Client: The target is RimM, a bacterial ribosome maturation factor, and the binder is a 69-residue miniprotein.

Target sequence: MNSSEFLCVGKIVGIHGIRGTVRVYSHSGDIAEFSQGNTLFLRGPKGDERVCTIEWCKPHGRHFLLGALELDSREQAAAVVGYELFALRASLPPLEDDTYYWDDLIGLAVFDKKTLLGRITSIIPTPGNDVYVVTDADTGKETLVPALKSVVGHIDLAAGTMQVSLPESL

Starting binder sequence: MYIRITNNSEEEALPDAKIRLQEIEEELKELSYAGSNSEFSEEIIRELEKEKNYLERIMKQLLSWAKAQ

Computed backbone of the complex, before any changes:
């Protein structure tokens, strides 16, 4: 699967009911990424791959409930719990200013001035201000960076970098 | 999703972290109530608890930064 053409949009975190419905943790929280009729590409933790056609998707708390043509029973749904979900980049809605896909931010090298803090290893979503977890590969130290313009400066996706200005701690 | 970078202050960002924390607590409650402690349920619970830990850390940091201003 060519990663430049695909974006990781979520993960199957559970099942719902007996008819194959899965509970999906969406990295973006935008239901438009799960439009009816679109193809989702599933990758299991052991690297096995599957393809699903979305029949419907609806909000359920911070998750979505998702039905797919290929998932028709509790057993079929359970078999894909833990799988990551990928979509074709071309199938996703256009971005607004100051917005980014989750998958484009993961792995960026984060600098405070000339100091490398680490790379973004995860993003914690909130209703308004997400939090980047920046991990120093050498030490394992984790720096938390809130998605605020007072903190996050230039993002260069081509160079794979993000500039930040962290306030001094007390 | 579109990850937005906002003009909010550090103090204004605190409620967002608290809302997500409350949602995680509800999700953990639902998983414990579902009855089965399978390998998948335990992995999801560990991931949610890790996210909860990060949210608690950033809430302290945002409050500290807001007070320093």
């Amino acid at each position: 699967m060519n990663s430049s053409e695909f974006l990781c949009v979520g993960k199957i975190v559970g099942i719902h009911g007996i008819r194959g419905t899965v509970r999906v943790y969406s990295h973006s929280g935008d239901i438009a990424e799960f439009s009816q009729g679109n193809t989702l590409f599933l990758r299991g933790p052991k690297g096995d791959e599957r393809v699903c056609t979305i029949e419907w998707c609806k909000p359920h708390g911070r998750h979505f409930l998702l039905g797919a043509l290929e998932l028709d029973s509790r057993e079929q749904a359970a078999a894909v719990v833990g799988y990551e979900l990928f979509a074709l980049r071309a199938s996703l809605p256009p971005l607004e200013d100051d917005t980014y896909y989750w998958d484009d931010l993961i792995g960026l090298a984060v600098f405070d001035k000339k100091t490398l803090l680490g790379r973004i290893t995860s993003i914690i979503p909130t209703p308004g201000n997400d939090v980047y977890v920046v991990t120093d590969a050498d030490t394992g130290k984790e720096t938390l960076v809130p998605a605020l313009k007072s903190v996050v400066g230039h993002i260069d996706l081509a160079a794979g970098t993000m500039q930040v200005s962290l306030p001094e701690s007390l | 999703m579109y990850i937005r970078i906002t003009n909010n202050s550090e103090e204004e960002a605190l409620p967002d972290a608290k809302i997500r924390l409350q949602e995680i607590e509800e999700e953990l409650k639902e998983l414990s109530y579902a009855g089965s402690n399978s390998e998948f349920s335990e992995e999801i619970i560990r991931e949610l608890e890790k996210e909860k830990n990060y949210l608690e850390r950033i809430m302290k940091q945002l409050l500290s930064w807001a007070k320093a201003q």

Where does the binder sit?

Consultant: Its N-terminal strand pairs with the target's strand at Tyr100. Its first helix lies against the target loop around Pro127, and its second crosses target Ile124, Leu144 and Pro146. Every structure here is computed, and each verdict on binding comes from those models rather than from measurement.

Client: The first trial changes binder Arg4 to Ala and Phe40 to Tyr. Arg4, in the strand, rests on target Thr99, and Phe40, in the second helix, on Val81. What happens?

Consultant: The pair is computed to be unfavorable, so the starting sequence remains the working design. Ala4 only grazes the target, while Tyr40 keeps Val81 and adds Gly82. Elsewhere, binder Thr6 and Leu62 lose contacts. Weaker packing may contribute, but neither replacement is isolated.

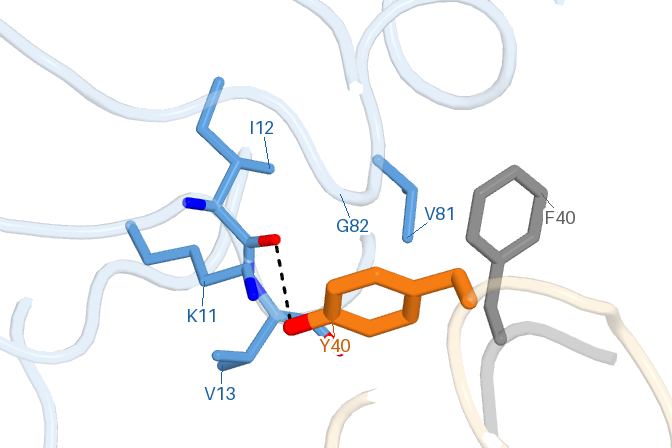
Phe40 to Tyr near target Val81 and Gly82, with the old side chain gray, the new one orange and target residues blue. The close-ups each come from a single predicted structure, whose polar contacts are dashed; the description keeps to bonds found in a majority of the models.

Client: What about binder Met1 to Val with Arg57 to Lys? The backbone of Met1 hydrogen bonds to target Ser28 and Glu33, and Arg57, in the second helix, forms a salt bridge with Glu142.

Consultant: This is computed to be strongly unfavorable and is dropped. The variant has no reliably predicted placement on the target, so there are no new contacts to explain the loss.

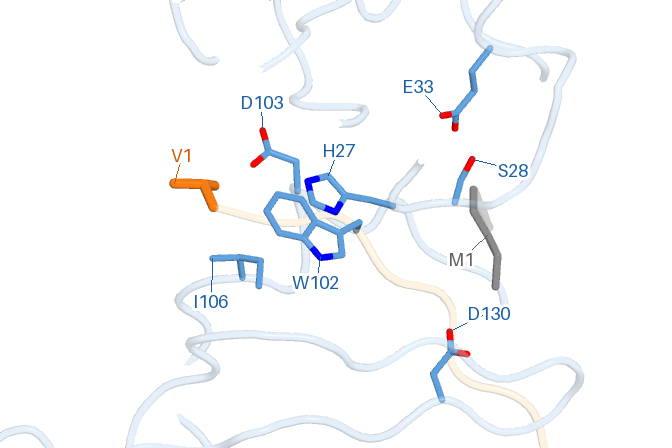
Met1 to Val, laid onto the earlier pose, near target His27, Ser28 and Glu33.

Client: Another trial makes binder Met1 to Phe, Asn7 to Phe and Ile19 to Lys. Met1 lies on target Ser28, Asn7 in the loop skims Lys149, and Ile19 in the first helix touches Pro127.

Consultant: The combination is computed to be unfavorable and is set aside. Phe1 meets target Cys8, His27 and Trp102, Phe7 covers the stretch around Leu148, and Lys19 stays on Pro127. However, the pose shifts, and binder Ile3 loses its backbone pairing with target Tyr100. The added bulk may come at the expense of that pairing.

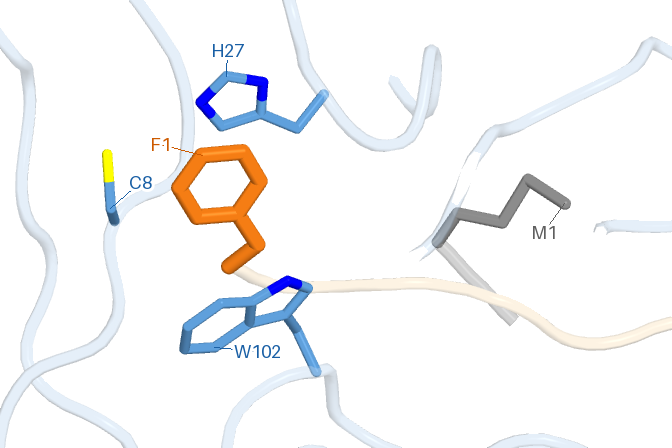
Met1 to Phe, with the old binder laid onto the new pose, near target Cys8, His27 and Trp102.

Client: In the binder's first helix, Asp16 hydrogen bonds to the backbone of target Gly128, and Arg20 sits near the likewise positive target Arg62. How do Asp16 to Phe and Arg20 to Glu fare?

Consultant: They are computed to be neutral, and neither is kept. Glu20 forms a salt bridge with target Arg62, while Phe16 lies on Pro127 and Gly128 without the hydrogen bond. The gain and loss may cancel.

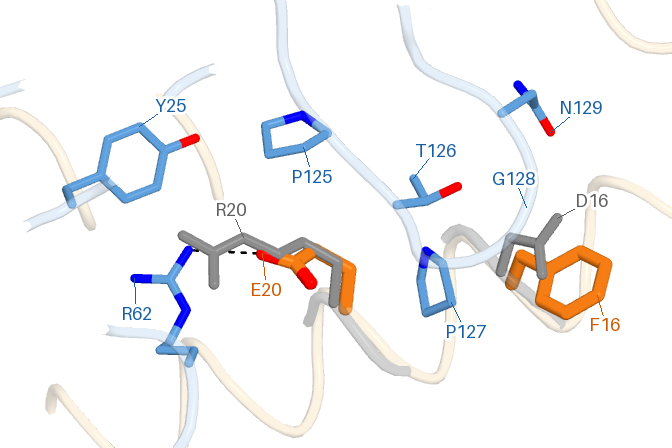
Arg20 to Glu and Asp16 to Phe beside target Arg62, Pro127 and Gly128.

Client: And binder Met1 to Leu with Glu27 to Asp? Met1 contacts target Ser28 and Glu33, and Glu27, in the first helix, hydrogen bonds to His63.

Consultant: The computed effect is again neutral, leaving the working design unchanged. Leu1 reaches target Leu92, Pro93 and Tyr101, and Asp27 pairs with Arg62. These contacts seem to substitute for the old ones without adding much.

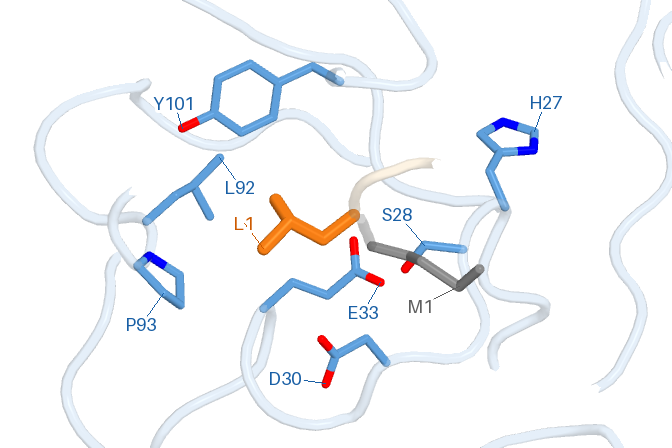
Met1 to Leu among target Glu33, Leu92, Pro93 and Tyr101.

Client: Next come binder Asp16 to Asn and Ile58 to Phe. Asp16 lies on target Pro127 and Gly128, and Ile58, in the second helix, on Val131 and Leu144.

Consultant: Together they are computed to be favorable, and both enter the working design. Asn16 hydrogen bonds to target Asn129 and the Pro127 backbone, while Phe58 extends to Pro146. An amide can donate hydrogen bonds that a carboxylate cannot, and a ring can cover more of a nonpolar patch. Either could account for the gain.

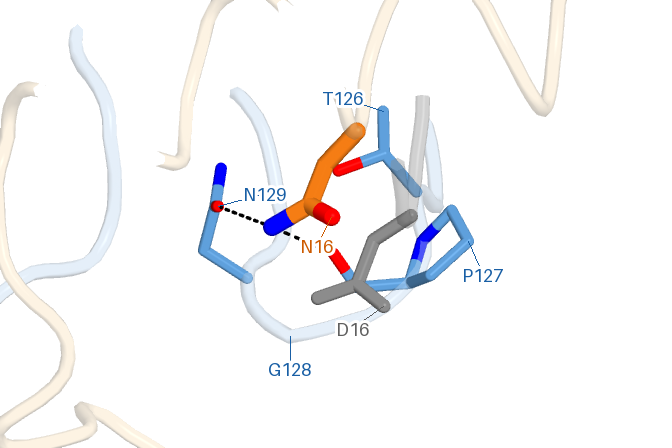
Asp16 to Asn against the target loop from Thr126 to Asn129.

Client: What of Ile5 to Val and Thr6 to Ser in the binder's loop? Ile5 touches target Tyr100, Leu148, Lys149 and Val152, and Thr6 hydrogen bonds to the backbones of Gly128, Ala147 and Lys149.

Consultant: This trial is computed to be neutral and is not carried forward. Val5 loses target Tyr100, but both residues keep their hydrogen bonds, which probably explains why trimming them is tolerated.

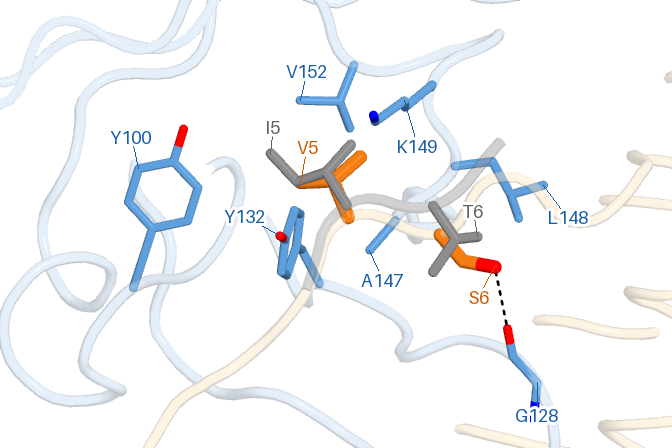
Ile5 to Val and Thr6 to Ser near target Tyr100, Gly128 and Lys149.

Client: Binder Ile3 pairs its backbone with target Tyr100 and nestles against Trp102, Leu105 and Ile123. What does Ile3 to Ser do alone?

Consultant: It is computed to be favorable, so Ser3 joins the working design. Serine keeps the strand pairing and hydrogen bonds to target Asp130 and Tyr132. Binder Ile5 also gains contact with target Tyr132 and Ala147. The pocket has nonpolar walls, but a small hydroxyl apparently satisfies its polar groups and lets the strand settle in.

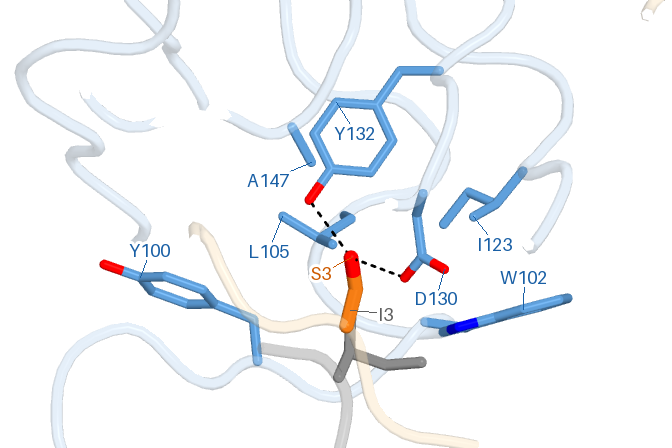
Ile3 to Ser among target Trp102, Leu105, Asp130 and Tyr132.

Client: Consider binder Tyr2 to Phe, Ile5 to Val and Phe40 to Trp. Tyr2, in the strand, touches target Ser28, Leu95, Thr99 and Tyr101. Ile5 sits among Tyr100, Tyr132, Val152 and Ile155, and Phe40 now rests on Val13.

Consultant: The set is computed to be neutral, and none of it is retained. Phe2 trades target Ser28 for Asp30, and Trp40 adds Val81 and Gly82, while Val5 no longer reaches Tyr100, Tyr132, Ala147 or Ile155. The contacts appear to shift around with little net benefit.

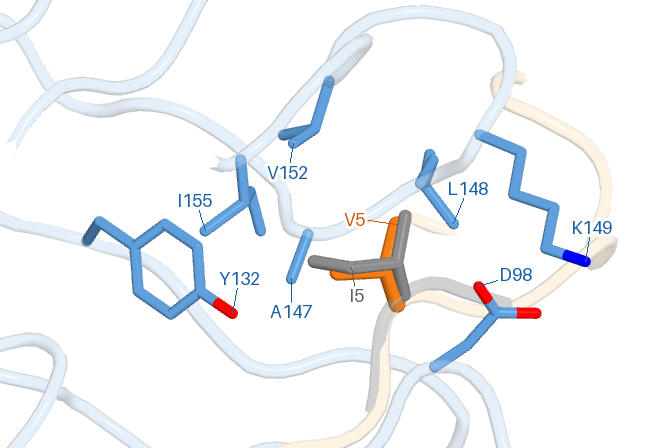
Ile5 to Val near target Tyr132, Leu148, Val152 and Ile155.

Client: And binder Tyr2 to Phe by itself, where tyrosine touches target Ser28 and the patch around Leu95?

Consultant: That too is computed to be neutral, so Tyr2 stays. Phe2 loses target Ser28 but holds Leu95, Thr99, Tyr101 and the backbone bond to Trp102. The hydroxyl seems dispensable.

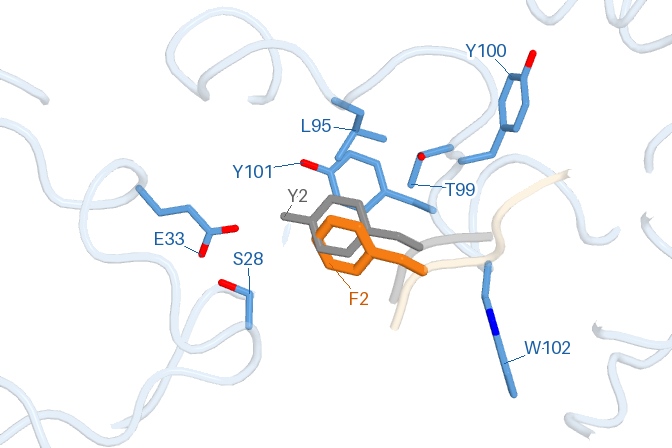
Tyr2 to Phe beside target Leu95, Thr99 and Tyr101.

Client: Now take binder Met1 to Gln, Tyr2 to Lys and Arg57 to Ala. Met1 touches target His27 and Trp102, Tyr2 covers Leu95 and Tyr101, and Arg57 pairs with Glu142.

Consultant: The change is computed to be neutral and is not adopted. Gln1 and Lys2 keep the backbone bonds to target Trp102, and Lys2 adds a salt bridge to Asp30. Ala57 makes no lasting contact. The Glu142 bridge therefore looks expendable here, although the new one may compensate.

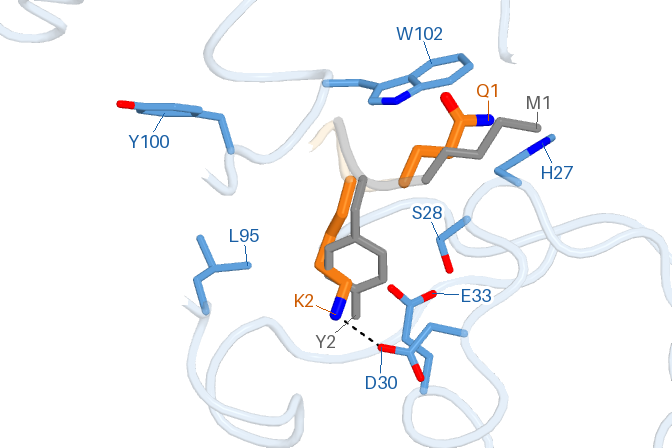
Tyr2 to Lys and Met1 to Gln near target Asp30, Leu95 and Trp102.

Client: How about binder Tyr2 to Phe, Glu10 to Leu and Phe40 to Trp? Tyr2 lies by target Leu95, and Phe40 on Val13. Glu10, in the first helix, touches Leu148 and Val151 and hydrogen bonds to Ser150.

Consultant: These are computed to be favorable, and all three pass into the working design. Phe2 picks up target Asp30, Leu10 touches only Leu148, and Trp40 spans Val13 and Val81. Leucine plausibly suits a nonpolar neighbor better than glutamate does. The other two replacements appeared in a neutral trial, which hints at Leu10, but it is never tested alone.

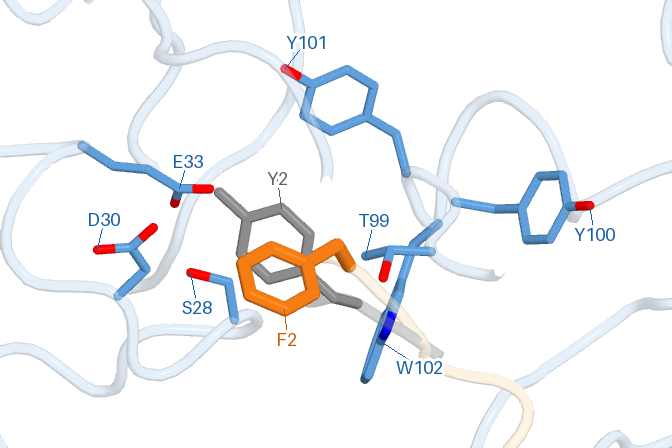
Tyr2 to Phe near target Asp30, Thr99 and Tyr101.

Client: What does binder Ile5 to Val do alone, with isoleucine touching target Tyr100, Tyr132 and Ile155 among others?

Consultant: Its computed effect is neutral, and Ile5 remains. Val5 loses those contacts but keeps target Leu148, Lys149, Val152 and the backbone bond to Asp98, which seem sufficient.

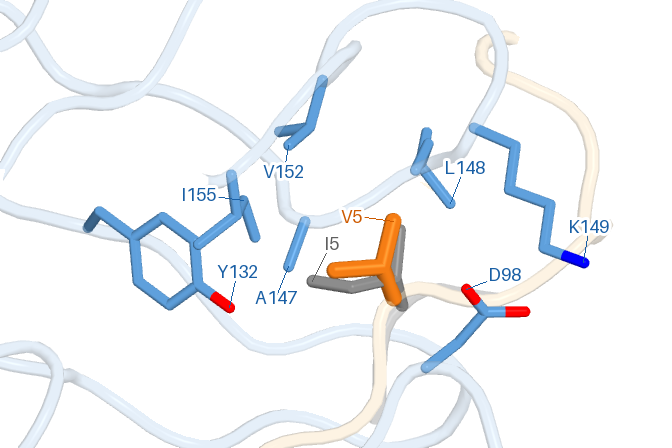
Ile5 to Val among target Asp98, Tyr132, Leu148 and Val152.

Client: Another trial combines binder Glu27 to Asn, Ile44 to Leu and Leu55 to Gln. Glu27 now forms a salt bridge with target Arg62. In the second helix, Ile44 touches Val13 and Leu55 touches Ile124.

Consultant: The result is computed to be unfavorable, so the working design stands. Asn27 offers target Arg62 only a hydrogen bond, Leu44 stays on Val13, and Gln55 bonds to Thr126 while lying on Ile124. Losing the charge pair or placing an amide on a nonpolar surface could be the cost, but the trial cannot separate the replacements.

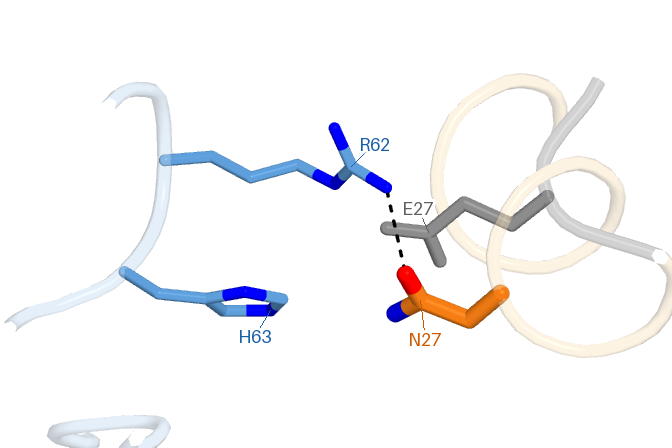
Glu27 to Asn beside target Arg62 and His63.

Client: Binder Ala68, at the tip of the second helix, touches target Ser169 and Leu170. What about Ala68 to Leu?

Consultant: It is computed to be neutral and is left out. Leu68 contacts target Glu168 instead, suggesting that the target's tail offers no pocket to reward a larger side chain.

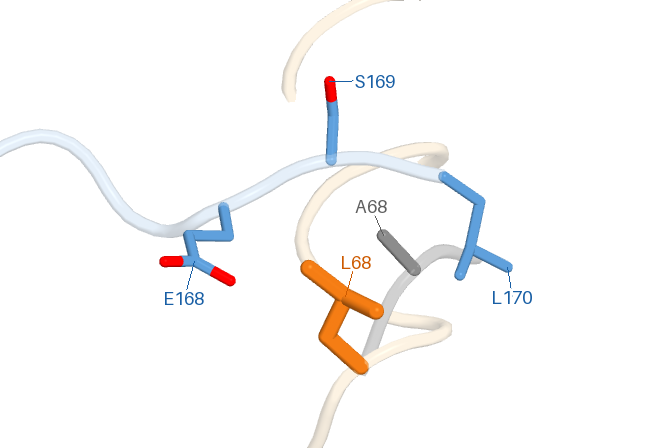
Ala68 to Leu near target Glu168, Ser169 and Leu170.

Client: And binder Lys50 to Arg? That lysine, also in the second helix, has no consistent contact with the target.

Consultant: The replacement is computed to be neutral, so Lys50 stays. Arg50 hydrogen bonds to target Ser122, but such a bond at the rim probably gains little over bonding to water.

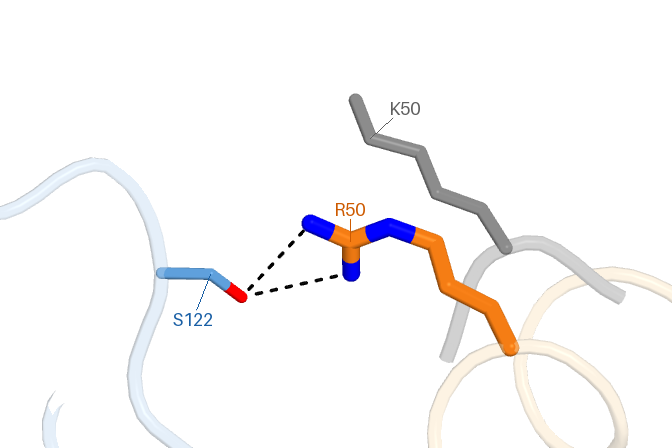
Lys50 to Arg beside target Ser122.

Client: Which design is best overall?

Consultant: The working design, which carries Phe2, Ser3, Leu10, Asn16, Trp40 and Phe58. It is predicted to bind far better than the start, with a confidently modelled interface.

Its sequence is: MFSRITNNSLEEALPNAKIRLQEIEEELKELSYAGSNSEWSEEIIRELEKEKNYLERFMKQLLSWAKAQ

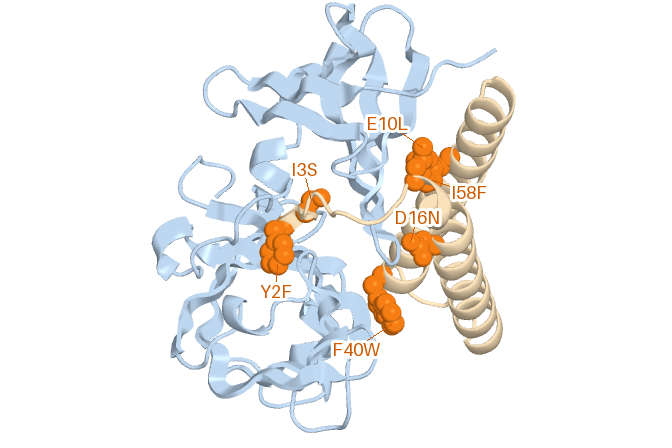
The final complex, with the target pale blue, the binder pale orange and side chains that differ from the start as orange spheres.

Client: What does this target want from a binder?

Consultant: The predictions favor an N-terminal strand and loop whose backbone bonds to target Asp98, Tyr100, Trp102, Ala147 and Lys149. The clearest side-chain preference is at binder position 3, for a small hydroxyl that reaches target Asp130 and Tyr132. Position 5 accepts isoleucine or valine, and position 2 tolerates varied side chains.

With less certainty, since they arrive in groups, the predictions favor an amide at binder position 16 for the target's Pro127 loop, an aromatic ring at 58 over Val131, Leu144 and Pro146, leucine at 10 against Leu148, and tryptophan at 40 over Val13 and Val81. They also support keeping an acid at 27 near target Arg62 and a nonpolar residue at 55 on Ile124.

They argue against bulky combinations that disturb the strand pairing, and against combining Val1 with Lys57. Longer side chains at binder positions 50 and 68 bring no predicted gain.